Heavy-chain and light-chain substitutions in an antibody Fv against 5-carboxymethyl-2-hydroxymuconate isomerase

The target is 5-carboxymethyl-2-hydroxymuconate isomerase from Alphaproteobacteria; the chain used may be one domain of it: MPNVTIYAPESLLAQPDETYETFLGTCNALCVDLIRAEPDKVHVIFVATGRHAIGRPGYIEVKLRAGGHRTRELMGEFMDKLDAAFRTAFGADVRIRCFAYEGEHIFARN
The starting binder is an antibody Fv, a heavy-chain and a light-chain variable domain: VH: EVQLQQSGAELVKPGASVKLSCTSSGFTSPYYSSQWVKQRPEEGLEWIGRILARSRKIKYDPKFQGKATITVDTSSNTAYLQLNSLTSEDTALYYCTRLPLDYPQFKWYWGQGTLVTVSA VL: DIQMTQSPASLSASVGETVTITCRASGNVGRYLSWFQQKQGKSPQLLVYSRDILADGVPSRFSGSGSGTQYSLKINSLQPEDFGTYYCQHTLGSSWTFGGGTKLEIK

In silico complex, binder last:
């Protein structure tokens, strides 16, 4: 963790490769530098959605380990910057949800 | 400060191949685009292609399909351009560039150029 | 692929004048347009990116503009250090085509 999953319609995901690299680089920097993730634990993927939905065109789900340094204020900044990166890359509104889990409730295989 | 250092001038015969290198120094990340640009004497700039360093995704201008091969070695921060089956049309100055993709400010670095002379 | 037609091919102007260089694209390139300056014997340098954003250290007398298929670089109050060759480039699609260049000479 963190695991960052971006859901969006395929038409919205039709962007140049450089746009993706910029977004991925920004996501990685936010994870490593802002919320202090281990670099090799950052996972970012895109999932194309169907044409029929309710709500904003994009949805970003972040699953991460809870920690004292990951305060409400810091996670607010993280989400604000992630929203700005998505809007720059894809030109659309996005819903963001971060789910923090206590380490004892995380079972992982790498 | 990021600097791009290109390999030295090449004098080659028609039909040969050449491999040019471009090494960056300074703070780097794997999130960058590296492109190669050709400039014949007293002429304009021609885009050859670019590679994304992390993903290795490559684009070539159709004129350079089969002529040029772009690679990167991220462990040495070096990009390469190989030119095959050289002719007099390939005599030119070859620039490498680097476009960092994870900076908030846009900076586009250029190397000093490598002169390739194809002499019959 | 999108082609770039740059005009004029050459331009002579006096110090203090305002000049405009134009690139016409065969398709809409949007924000994916940059301008470069190349002084004789030197590598090109970025002036403008994302259509209208000045690169760091570029004087405010330079400005980029455009939309759809037509894009311009404007140089207000031309200075002696501004002469050289100017290129546009788009970075959309499968080929990142340069314009043919504009050679700016001072009278």
């Amino acid at each position: 963790m963190p695991n960052v999953t971006i859901y969006a319609p395929e038409s919205l995901l039709a962007q140049p490769d450089e746009t993706y690299e910029t977004f991925l680089g920004t996501c990685n920097a936010l994870c490593v530098d802002l919320i202090r993730a281990e670099p090799d634990k950052v996972h970012v993927i895109f999932v194309a959605t169907g044409r029929h939905a309710i709500g904003r065109p994009g949805y970003i789900e972040v699953k991460l380990r809870a920690g004292g340094h990951r305060t409400r204020e810091l996670m607010g900044e993280f989400m604000d910057k992630l929203d700005a990166a998505f809007r720059t890359a894809f030109g659309a509104d996005v819903r963001i949800r971060c789910f923090a889990y206590e380490g004892e409730h995380i079972f992982a295989r790498n | 400060e990021v600097q791009l250092q290109q390999s030295g001038a090449e004098l080659v015969k028609p039909g040969a191949s050449v491999k040019l290198s471009c090494t960056s120094s300074g703070f780097t990340s794997p999130y960058y685009s590296s492109q190669w640009v050709k400039q014949r004497p007293e002429e304009g700039l021609e885009w050859i292609g670019r590679i994304l360093a992390r993903s290795r995704k490559i684009k070539y201008d159709p004129k350079f399909q089969g002529k040029a091969t772009i690679t990167v070695d991220t462990s040495s921060n070096t990009a390469y351009l190989q030119l095959n089956s050289l002719t007099s049309e390939d005599t030119a100055l070859y620039y490498c560039t680097r476009l960092p993709l994870d900076y908030p400010q846009f900076k586009w670095y250029w190397g000093q150029g490598t002169l390739v002379t194809v002499s019959a | 692929d999108i082609q770039m037609t740059q005009s004029p091919a050459s331009l002579s102007a006096s110090v203090g004048e305002t000049v405009t260089i134009t690139c016409r694209a065969s398709g809409n390139v949007g924000r994916y347009l940059s301008w470069f300056q190349q002084k004789q014997g030197k590598s090109p340098q970025l002036l403008v990116y994302s259509r209208d954003i000045l690169a760091d250290g570029v004087p405010s007398r330079f400005s980029g503009s455009g939309s759809g298929t037509q894009y311009s670089l404007k140089i207000n109050s031309l200075q002696p250090e501004d002469f050289g060759t100017y290129y546009c480039q788009h970075t959309l699609g499968s080929s990142w085509t340069f314009g043919g260049g504009t050679k700016l000479e001072i009278k």

Residues are numbered sequentially along each chain, not by an antibody scheme. All structures and all changes in binding described here are computed predictions, and none has been checked by measurement.

The modelled site on the target is mostly helical, running from Pro16 to Asp33. Its near end is acidic, with Asp17, Glu18 and Glu21 close together and Thr19 and Thr22 among them. Further along come Leu24, Gly25, Asn28, Ala29 and Leu30, which offer a less charged surface. In the starting design, heavy-chain Arg50, Arg54 and Lys57 form salt bridges with the acidic residues, heavy-chain Leu52 and Leu101 lie against the same stretch, and heavy-chain Tyr31 covers Leu24, Gly25 and Asn28. On the light chain, Tyr32 hydrogen-bonds to Thr19 and Trp96 touches Glu18.

The first round puts lysine in place of heavy-chain Arg50 and serine in place of light-chain Tyr32. Predicted binding is greatly reduced, and the starting design remains the best design so far. Arg50 bridges both Asp17 and Glu18 on the target, while Tyr32 bonds to Thr19. The variant's own placement is not modelled reliably, so its new contacts are unknown. Lysine keeps the positive charge, so charge alone probably does not account for the loss; the smaller serine may contribute.

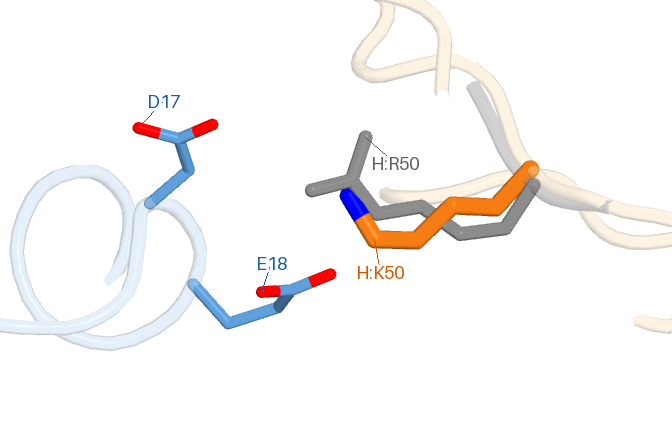
Heavy-chain lysine (orange) in place of Arg50 (gray), laid onto the earlier design's pose, with target Asp17 and Glu18 in blue. These views use one predicted model apiece and draw its polar contacts as dashes; the text follows the consensus of the predictions, so the two can differ.

The next round makes three heavy-chain substitutions: phenylalanine in place of Tyr31, lysine in place of Arg54 and aspartate in place of Leu101. The variant underperforms the best design so far in silico by a wide margin and is set aside. Before the change, Leu101 sits against target Glu21 and Thr22, and its backbone hydrogen-bonds to Thr22. Aspartate brings a negative charge toward an acidic patch, a likely source of repulsion, though the three changes cannot be separated.

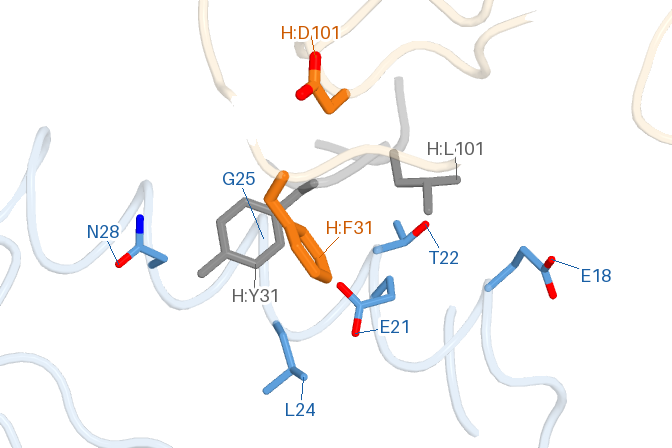
Heavy-chain phenylalanine in place of Tyr31 and aspartate in place of Leu101, laid onto the earlier design's pose, with target Glu18, Glu21, Thr22, Leu24, Gly25 and Asn28.

Now threonine stands in place of heavy-chain Leu52, aspartate in place of Lys57 and glutamate in place of Asp102. Predicted binding is reduced, and none of the three is kept. Lys57 forms a salt bridge with target Asp17 in the best design so far, Leu52 spans Asp17, Glu18 and Glu21, and Asp102 lies against Gly25. Reversing the charge at position 57 would replace attraction with repulsion, which plausibly hurts, but the model offers no trustworthy view of the new contacts.

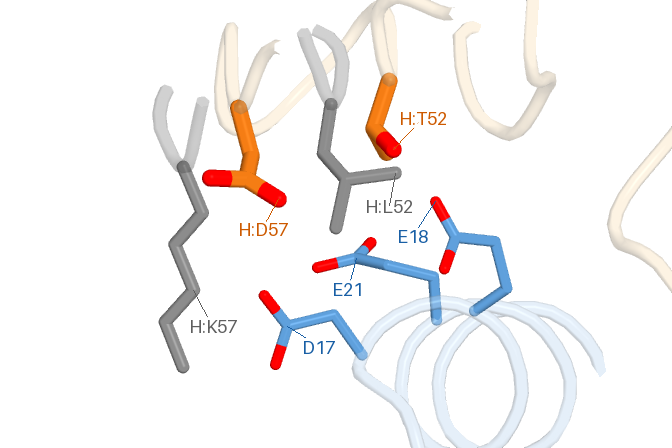
Heavy-chain threonine in place of Leu52 and aspartate in place of Lys57, with target Asp17, Glu18 and Glu21.

Another round tests tyrosine in place of heavy-chain Ser33 and arginine in place of heavy-chain Lys59. The result is again a reduction in predicted binding, so both original residues stay. Each makes only marginal contact with target Glu18. Tyrosine is much bulkier than serine and may crowd this spot, whereas arginine preserves the charge of lysine. The pair is tested together, so the inference remains loose.

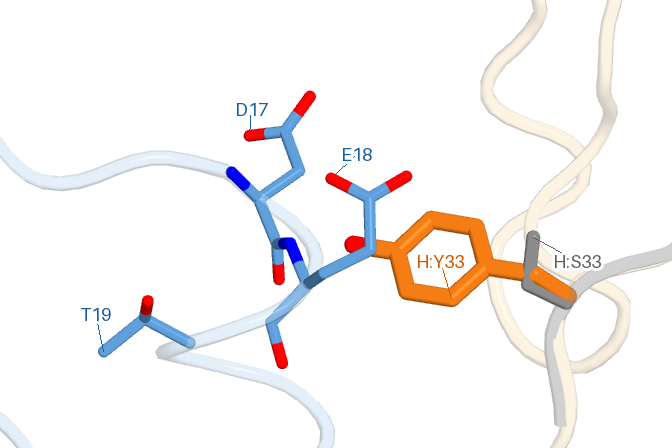
Heavy-chain tyrosine in place of Ser33, laid onto the earlier design's pose, with target Asp17, Glu18 and Thr19.

Asparagine in place of heavy-chain Arg50 is then combined with phenylalanine in place of heavy-chain Leu101. This variant falls far below the best design so far in predicted binding and is not carried forward. Asparagine has no charge with which to replace the salt bridges to target Asp17 and Glu18, a probable part of the loss. Phenylalanine remains nonpolar but is larger than the leucine that rests on Glu21 and Thr22; its separate effect is unknown.

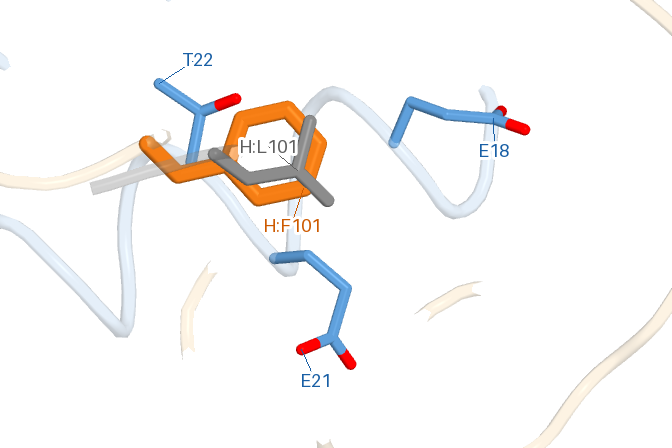
Heavy-chain phenylalanine in place of Leu101, with target Glu18, Glu21 and Thr22.

Here alanine takes the place of heavy-chain Leu52, and aspartate that of heavy-chain Pro104. Predicted binding drops sharply, leaving the best design so far unchanged. Leu52 has broad contact with target Asp17, Glu18 and Glu21, while Pro104 has no steady contact with the target. Alanine's much smaller side chain would likely give up part of that contact, but this round does not show what either substitution does alone.

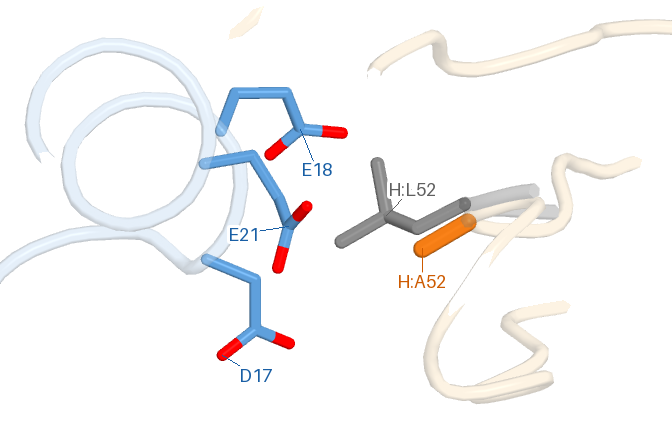
Heavy-chain alanine in place of Leu52, laid onto the earlier design's pose, with target Asp17, Glu18 and Glu21.

The following round places methionine at heavy-chain Tyr31, tyrosine at heavy-chain Leu101 and glycine at light-chain Tyr32. Predicted binding is much weaker, and all three substitutions are dropped. Glycine has no side chain to replace the hydrogen bond that light-chain Tyr32 makes to target Thr19, which may be one cost. The other two positions also change their fit against the helix, and no dependable pose exists to divide the blame.

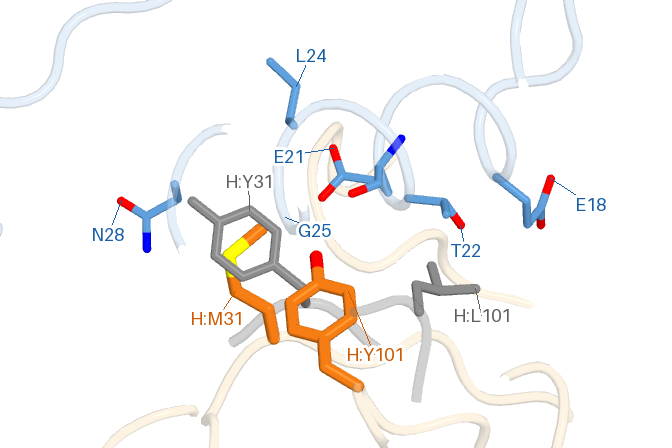
Heavy-chain tyrosine in place of Leu101 and methionine in place of Tyr31, laid onto the earlier design's pose, with target Glu18, Glu21, Thr22, Leu24, Gly25 and Asn28.

Leucine in place of heavy-chain Tyr31 is paired with tyrosine in place of heavy-chain Arg50. In silico, the variant greatly underperforms the best design so far, which stands. Tyr31 covers target Leu24, Gly25 and Asn28, and Arg50 bridges Asp17 and Glu18. Tyrosine at position 50 lacks arginine's positive charge, so losing those bridges is a reasonable partial explanation. Leucine at 31 also removes an aromatic ring, with an effect that cannot be isolated.

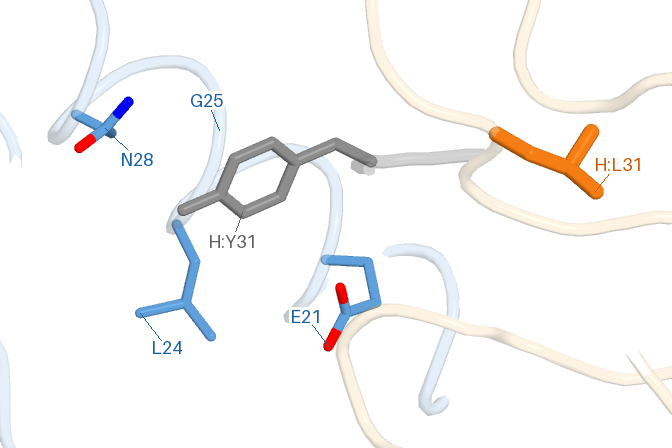
Heavy-chain leucine in place of Tyr31, laid onto the earlier design's pose, with target Glu21, Leu24, Gly25 and Asn28.

Three substitutions come next: alanine in place of heavy-chain Ser34, leucine in place of heavy-chain Trp108 and arginine in place of light-chain Trp96. Predicted binding is reduced, and the design is not adopted. Ser34 and Trp108 have no steady target contact, while Trp96 lies against target Glu18. An arginine there has the right charge for glutamate, so the known contacts do not explain the poorer result.

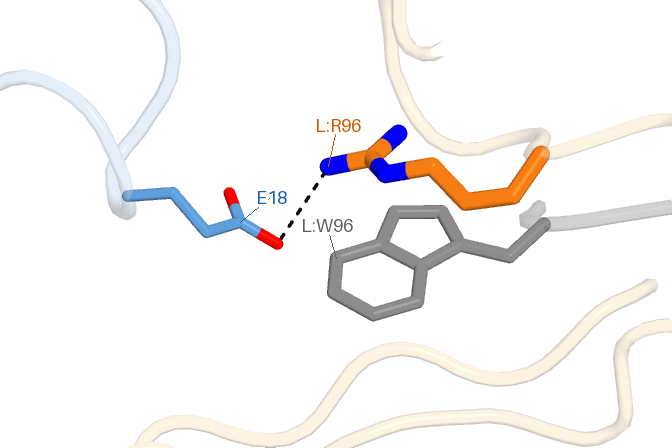
Light-chain arginine in place of Trp96, with target Glu18.

This round substitutes aspartate for heavy-chain Ser55, alanine for heavy-chain Leu101 and glutamate for heavy-chain Asp102. Predicted binding is about unchanged, so the earlier design is retained. The pose shifts: Ala101 still touches target Thr22 but loses Glu21 and the backbone hydrogen bond, and Glu102 no longer reaches Gly25. Light-chain Tyr32 gains a hydrogen bond to target Gln15. That gain may help offset the losses, leaving little net change.

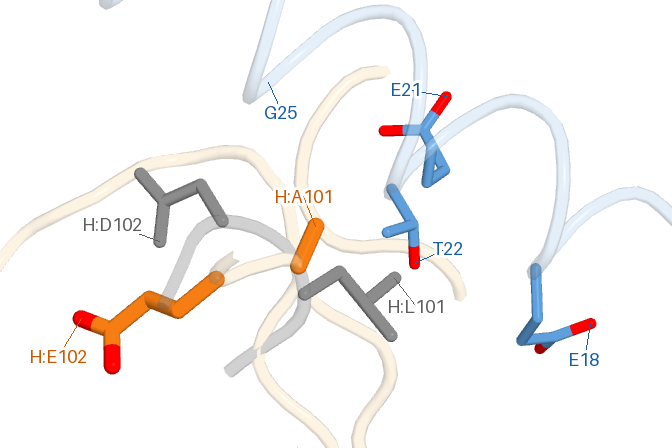
Heavy-chain alanine in place of Leu101 and glutamate in place of Asp102, with target Glu18, Glu21, Thr22 and Gly25.

Phenylalanine again replaces heavy-chain Tyr31, now alongside arginine in place of heavy-chain Lys59. Predicted binding is greatly reduced, and neither substitution enters the best design so far. Phenylalanine retains the ring but loses the tyrosine hydroxyl, so that polar group may matter near target Leu24, Gly25 and Asn28. Lys59 has only slight contact with Glu18, and its change to arginine preserves charge; still, its contribution is not excluded.

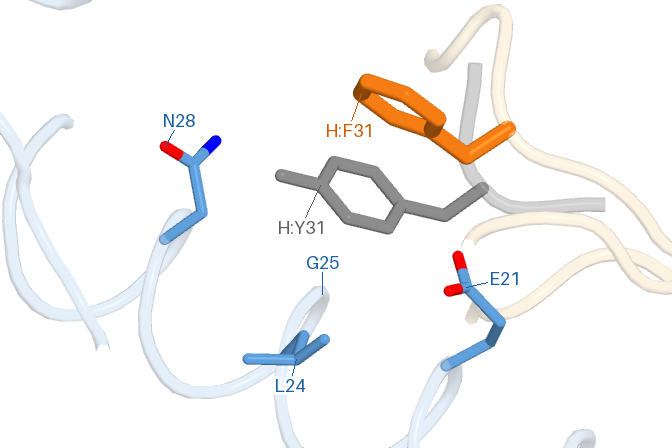
Heavy-chain phenylalanine in place of Tyr31, laid onto the earlier design's pose, with target Glu21, Leu24, Gly25 and Asn28.

Phenylalanine in place of heavy-chain Leu52, isoleucine in place of heavy-chain Leu101 and tryptophan in place of light-chain Tyr32 make up another round. The computed outcome is a large loss of binding, and the previous residues remain. Isoleucine is close to leucine in size and polarity, so its chemistry gives no obvious reason for the loss. The larger rings at the other two positions may fit poorly, but the variant's contacts cannot be read with confidence.

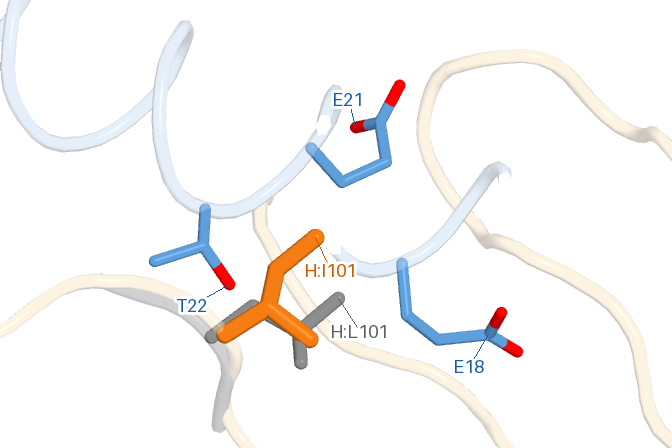
Heavy-chain isoleucine in place of Leu101, laid onto the earlier design's pose, with target Glu18, Glu21 and Thr22.

Proline now replaces heavy-chain Arg50, and asparagine replaces heavy-chain Leu101. The pair is far worse than the best design so far by prediction and is discarded. Proline cannot supply the charge that Arg50 offers target Asp17 and Glu18, a likely penalty. Asparagine also exchanges a nonpolar side chain for a polar one beside Glu21 and Thr22, though its share of the loss is unresolved.

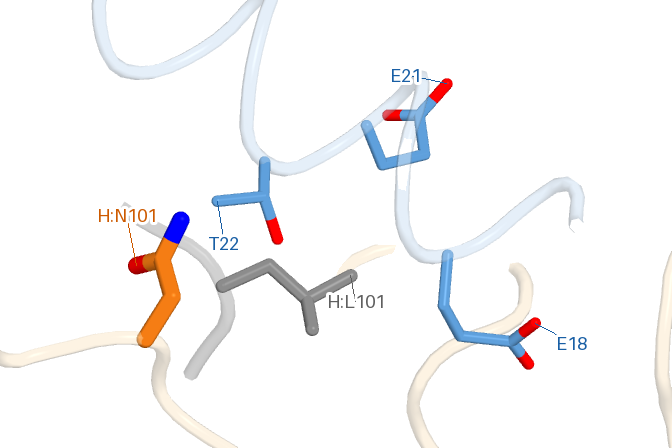
Heavy-chain asparagine in place of Leu101, laid onto the earlier design's pose, with target Glu18, Glu21 and Thr22.

Aspartate in place of heavy-chain Pro104 is combined with arginine in place of light-chain Trp96. Predicted binding is improved, and both substitutions are carried forward in a new best design so far. Light-chain Arg96 forms a salt bridge with target Glu18 where tryptophan made only a packing contact; this charge pairing probably helps. Asp104 has no steady target contact. Elsewhere, heavy-chain Ser55 gains a hydrogen bond to Glu21, Lys57 gains contact with Asp17 and Tyr103 reaches Ala29, while Arg50 loses both salt bridges and Leu101 its backbone hydrogen bond. The credit therefore belongs to the pair, not to Arg96 alone.

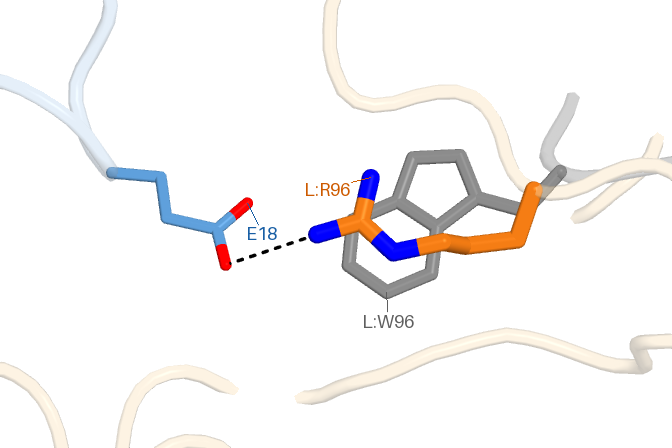
Light-chain arginine in place of Trp96, with the old binder laid onto the new pose and target Glu18 shown.

From this design, asparagine replaces heavy-chain Leu52 and lysine replaces heavy-chain Tyr103. Predicted binding falls steeply, and both are rejected. Leu52 still spans target Asp17, Glu18 and Glu21, while Tyr103 touches Ala29 and hydrogen-bonds to Asp33. Lysine lacks tyrosine's aromatic ring, which may weaken the contact with Ala29 even though its charge could suit Asp33. The loss cannot be assigned to one position.

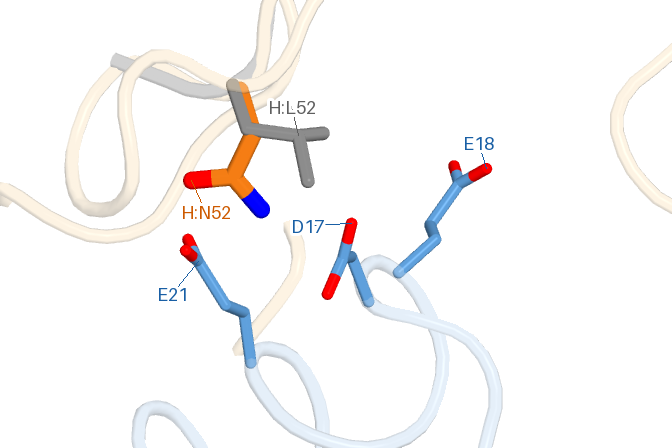
Heavy-chain asparagine in place of Leu52, laid onto the earlier design's pose, with target Asp17, Glu18 and Glu21.

Glycine in place of heavy-chain Ser33, isoleucine in place of heavy-chain Ser55 and arginine in place of heavy-chain Leu101 are tried together. The combination greatly underperforms in silico, and the best design so far is unchanged. Ser55 hydrogen-bonds to target Glu21, and isoleucine's nonpolar side chain cannot do the same, a plausible cost. Arg101 might be expected to suit the nearby acids, yet any such benefit does not rescue the set.

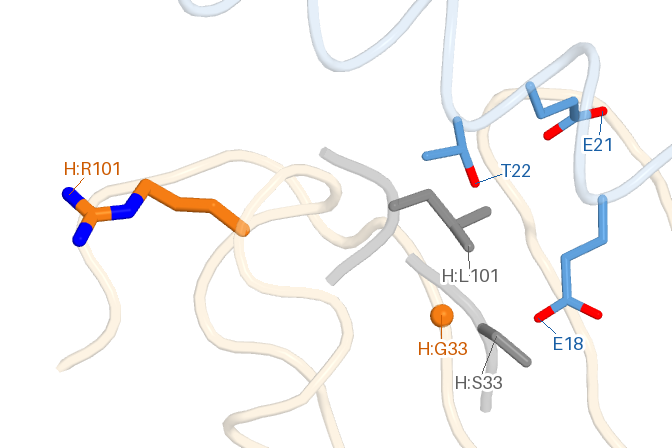
Heavy-chain arginine in place of Leu101 and glycine in place of Ser33, laid onto the earlier design's pose, with target Glu18, Glu21 and Thr22.

Alanine in place of heavy-chain Ser33, threonine in place of heavy-chain Ser55 and asparagine in place of light-chain Ser94 form the next set. Predicted binding is greatly improved, and all three join the best design so far. Light-chain Asn94 makes firmer contact with target Glu18 than serine did, perhaps because it is larger. Ala33 has no steady contact, and Thr55 touches Glu21 only marginally after the serine hydrogen bond is lost. Meanwhile, heavy-chain Arg50 regains its salt bridge with Glu18, and Tyr31 and Arg54 gain contact with Glu21, although Leu52 loses it. Which substitution drives the improvement is not resolved.

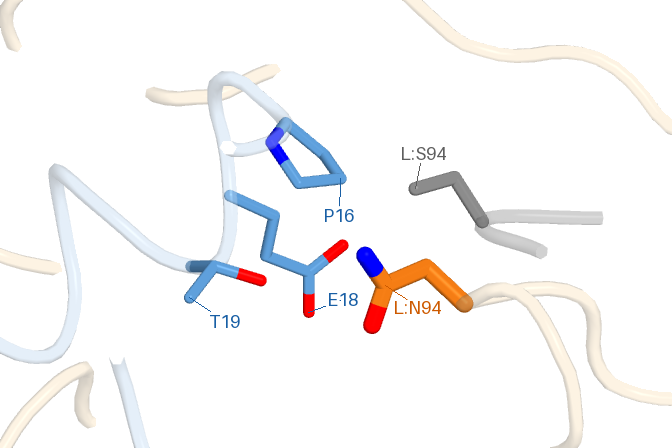
Light-chain asparagine in place of Ser94, with target Pro16, Glu18 and Thr19.

Another round places asparagine at heavy-chain Arg54, serine at heavy-chain Tyr103 and aspartate at light-chain Arg96. Predicted binding is far lower, so none is retained. Arg54 and light-chain Arg96 form salt bridges with target Glu21 and Glu18, respectively. Removing one positive charge and reversing the other probably weakens the match to this acidic surface. Tyr103, which meets Ala29, Leu30 and Asp33, is also lost, so the damage cannot be divided.

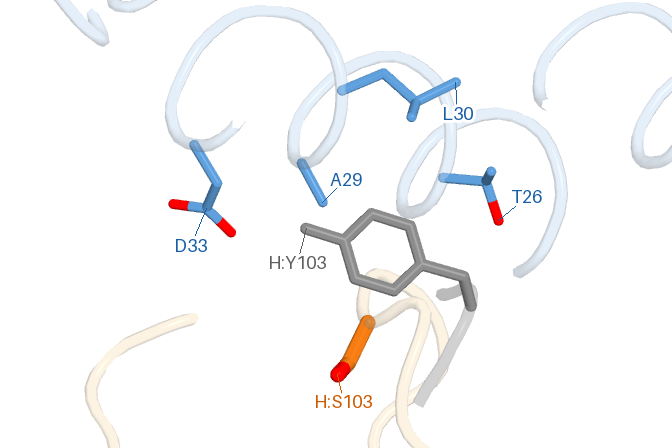
Heavy-chain serine in place of Tyr103, laid onto the earlier design's pose, with target Thr26, Ala29, Leu30 and Asp33.

The best design overall is the one carrying heavy-chain Ala33, Thr55 and Asp104 with light-chain Asn94 and Arg96. Its predicted binding is far stronger than that of the starting design, and its interface is modelled with moderate confidence: VH: EVQLQQSGAELVKPGASVKLSCTSSGFTSPYYASQWVKQRPEEGLEWIGRILARTRKIKYDPKFQGKATITVDTSSNTAYLQLNSLTSEDTALYYCTRLPLDYDQFKWYWGQGTLVTVSA VL: DIQMTQSPASLSASVGETVTITCRASGNVGRYLSWFQQKQGKSPQLLVYSRDILADGVPSRFSGSGSGTQYSLKINSLQPEDFGTYYCQHTLGNSRTFGGGTKLEIK

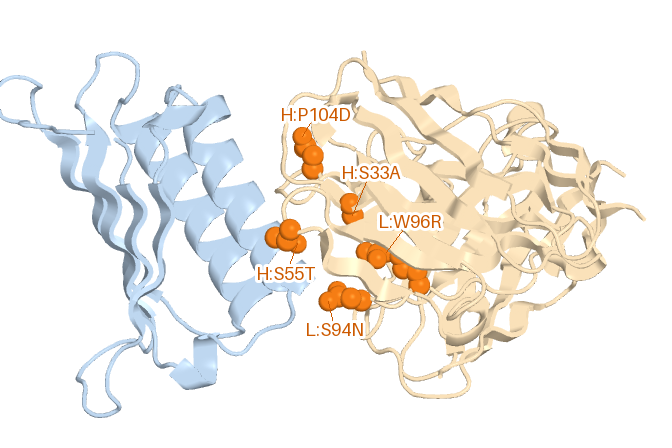
The whole final complex, with the target in pale blue, the binder in pale orange and the side chains that differ from the start as orange spheres.

For this target, the predictions favor positive side chains facing the acidic end of the helix. Heavy-chain Arg50, Arg54 and Lys57 and light-chain Arg96 meet Asp17, Glu18 and Glu21 in the final model. Every replacement tried at Arg50 accompanies a large loss, including lysine, so arginine is the safer choice there. Aspartate at heavy-chain 57 or light-chain 96 is best avoided, although each appears only in combination. Arginine at light-chain 96 loses in one set and wins in another, so its benefit may depend on its partners.

Heavy-chain Leu52 and Leu101 provide nonpolar contact beside those charges. No replacement at Leu52 succeeds; at Leu101, only alanine, within a three-part set, holds binding about level. Leucine is therefore favored at both, while the exact reason remains open. Tyrosine is favored at heavy-chain 31, where phenylalanine, methionine and leucine all accompany large losses, and at heavy-chain 103, where it reaches Ala29, Leu30 and Asp33. Light-chain Tyr32 is also worth keeping, since serine, glycine and tryptophan all appear in losing sets.

At the edges, small changes look more promising than bulky ones: alanine at heavy-chain 33, threonine at heavy-chain 55 and asparagine at light-chain 94 improve predicted binding as a group. None is proven to help alone, and a sensible next step would be to test each separately.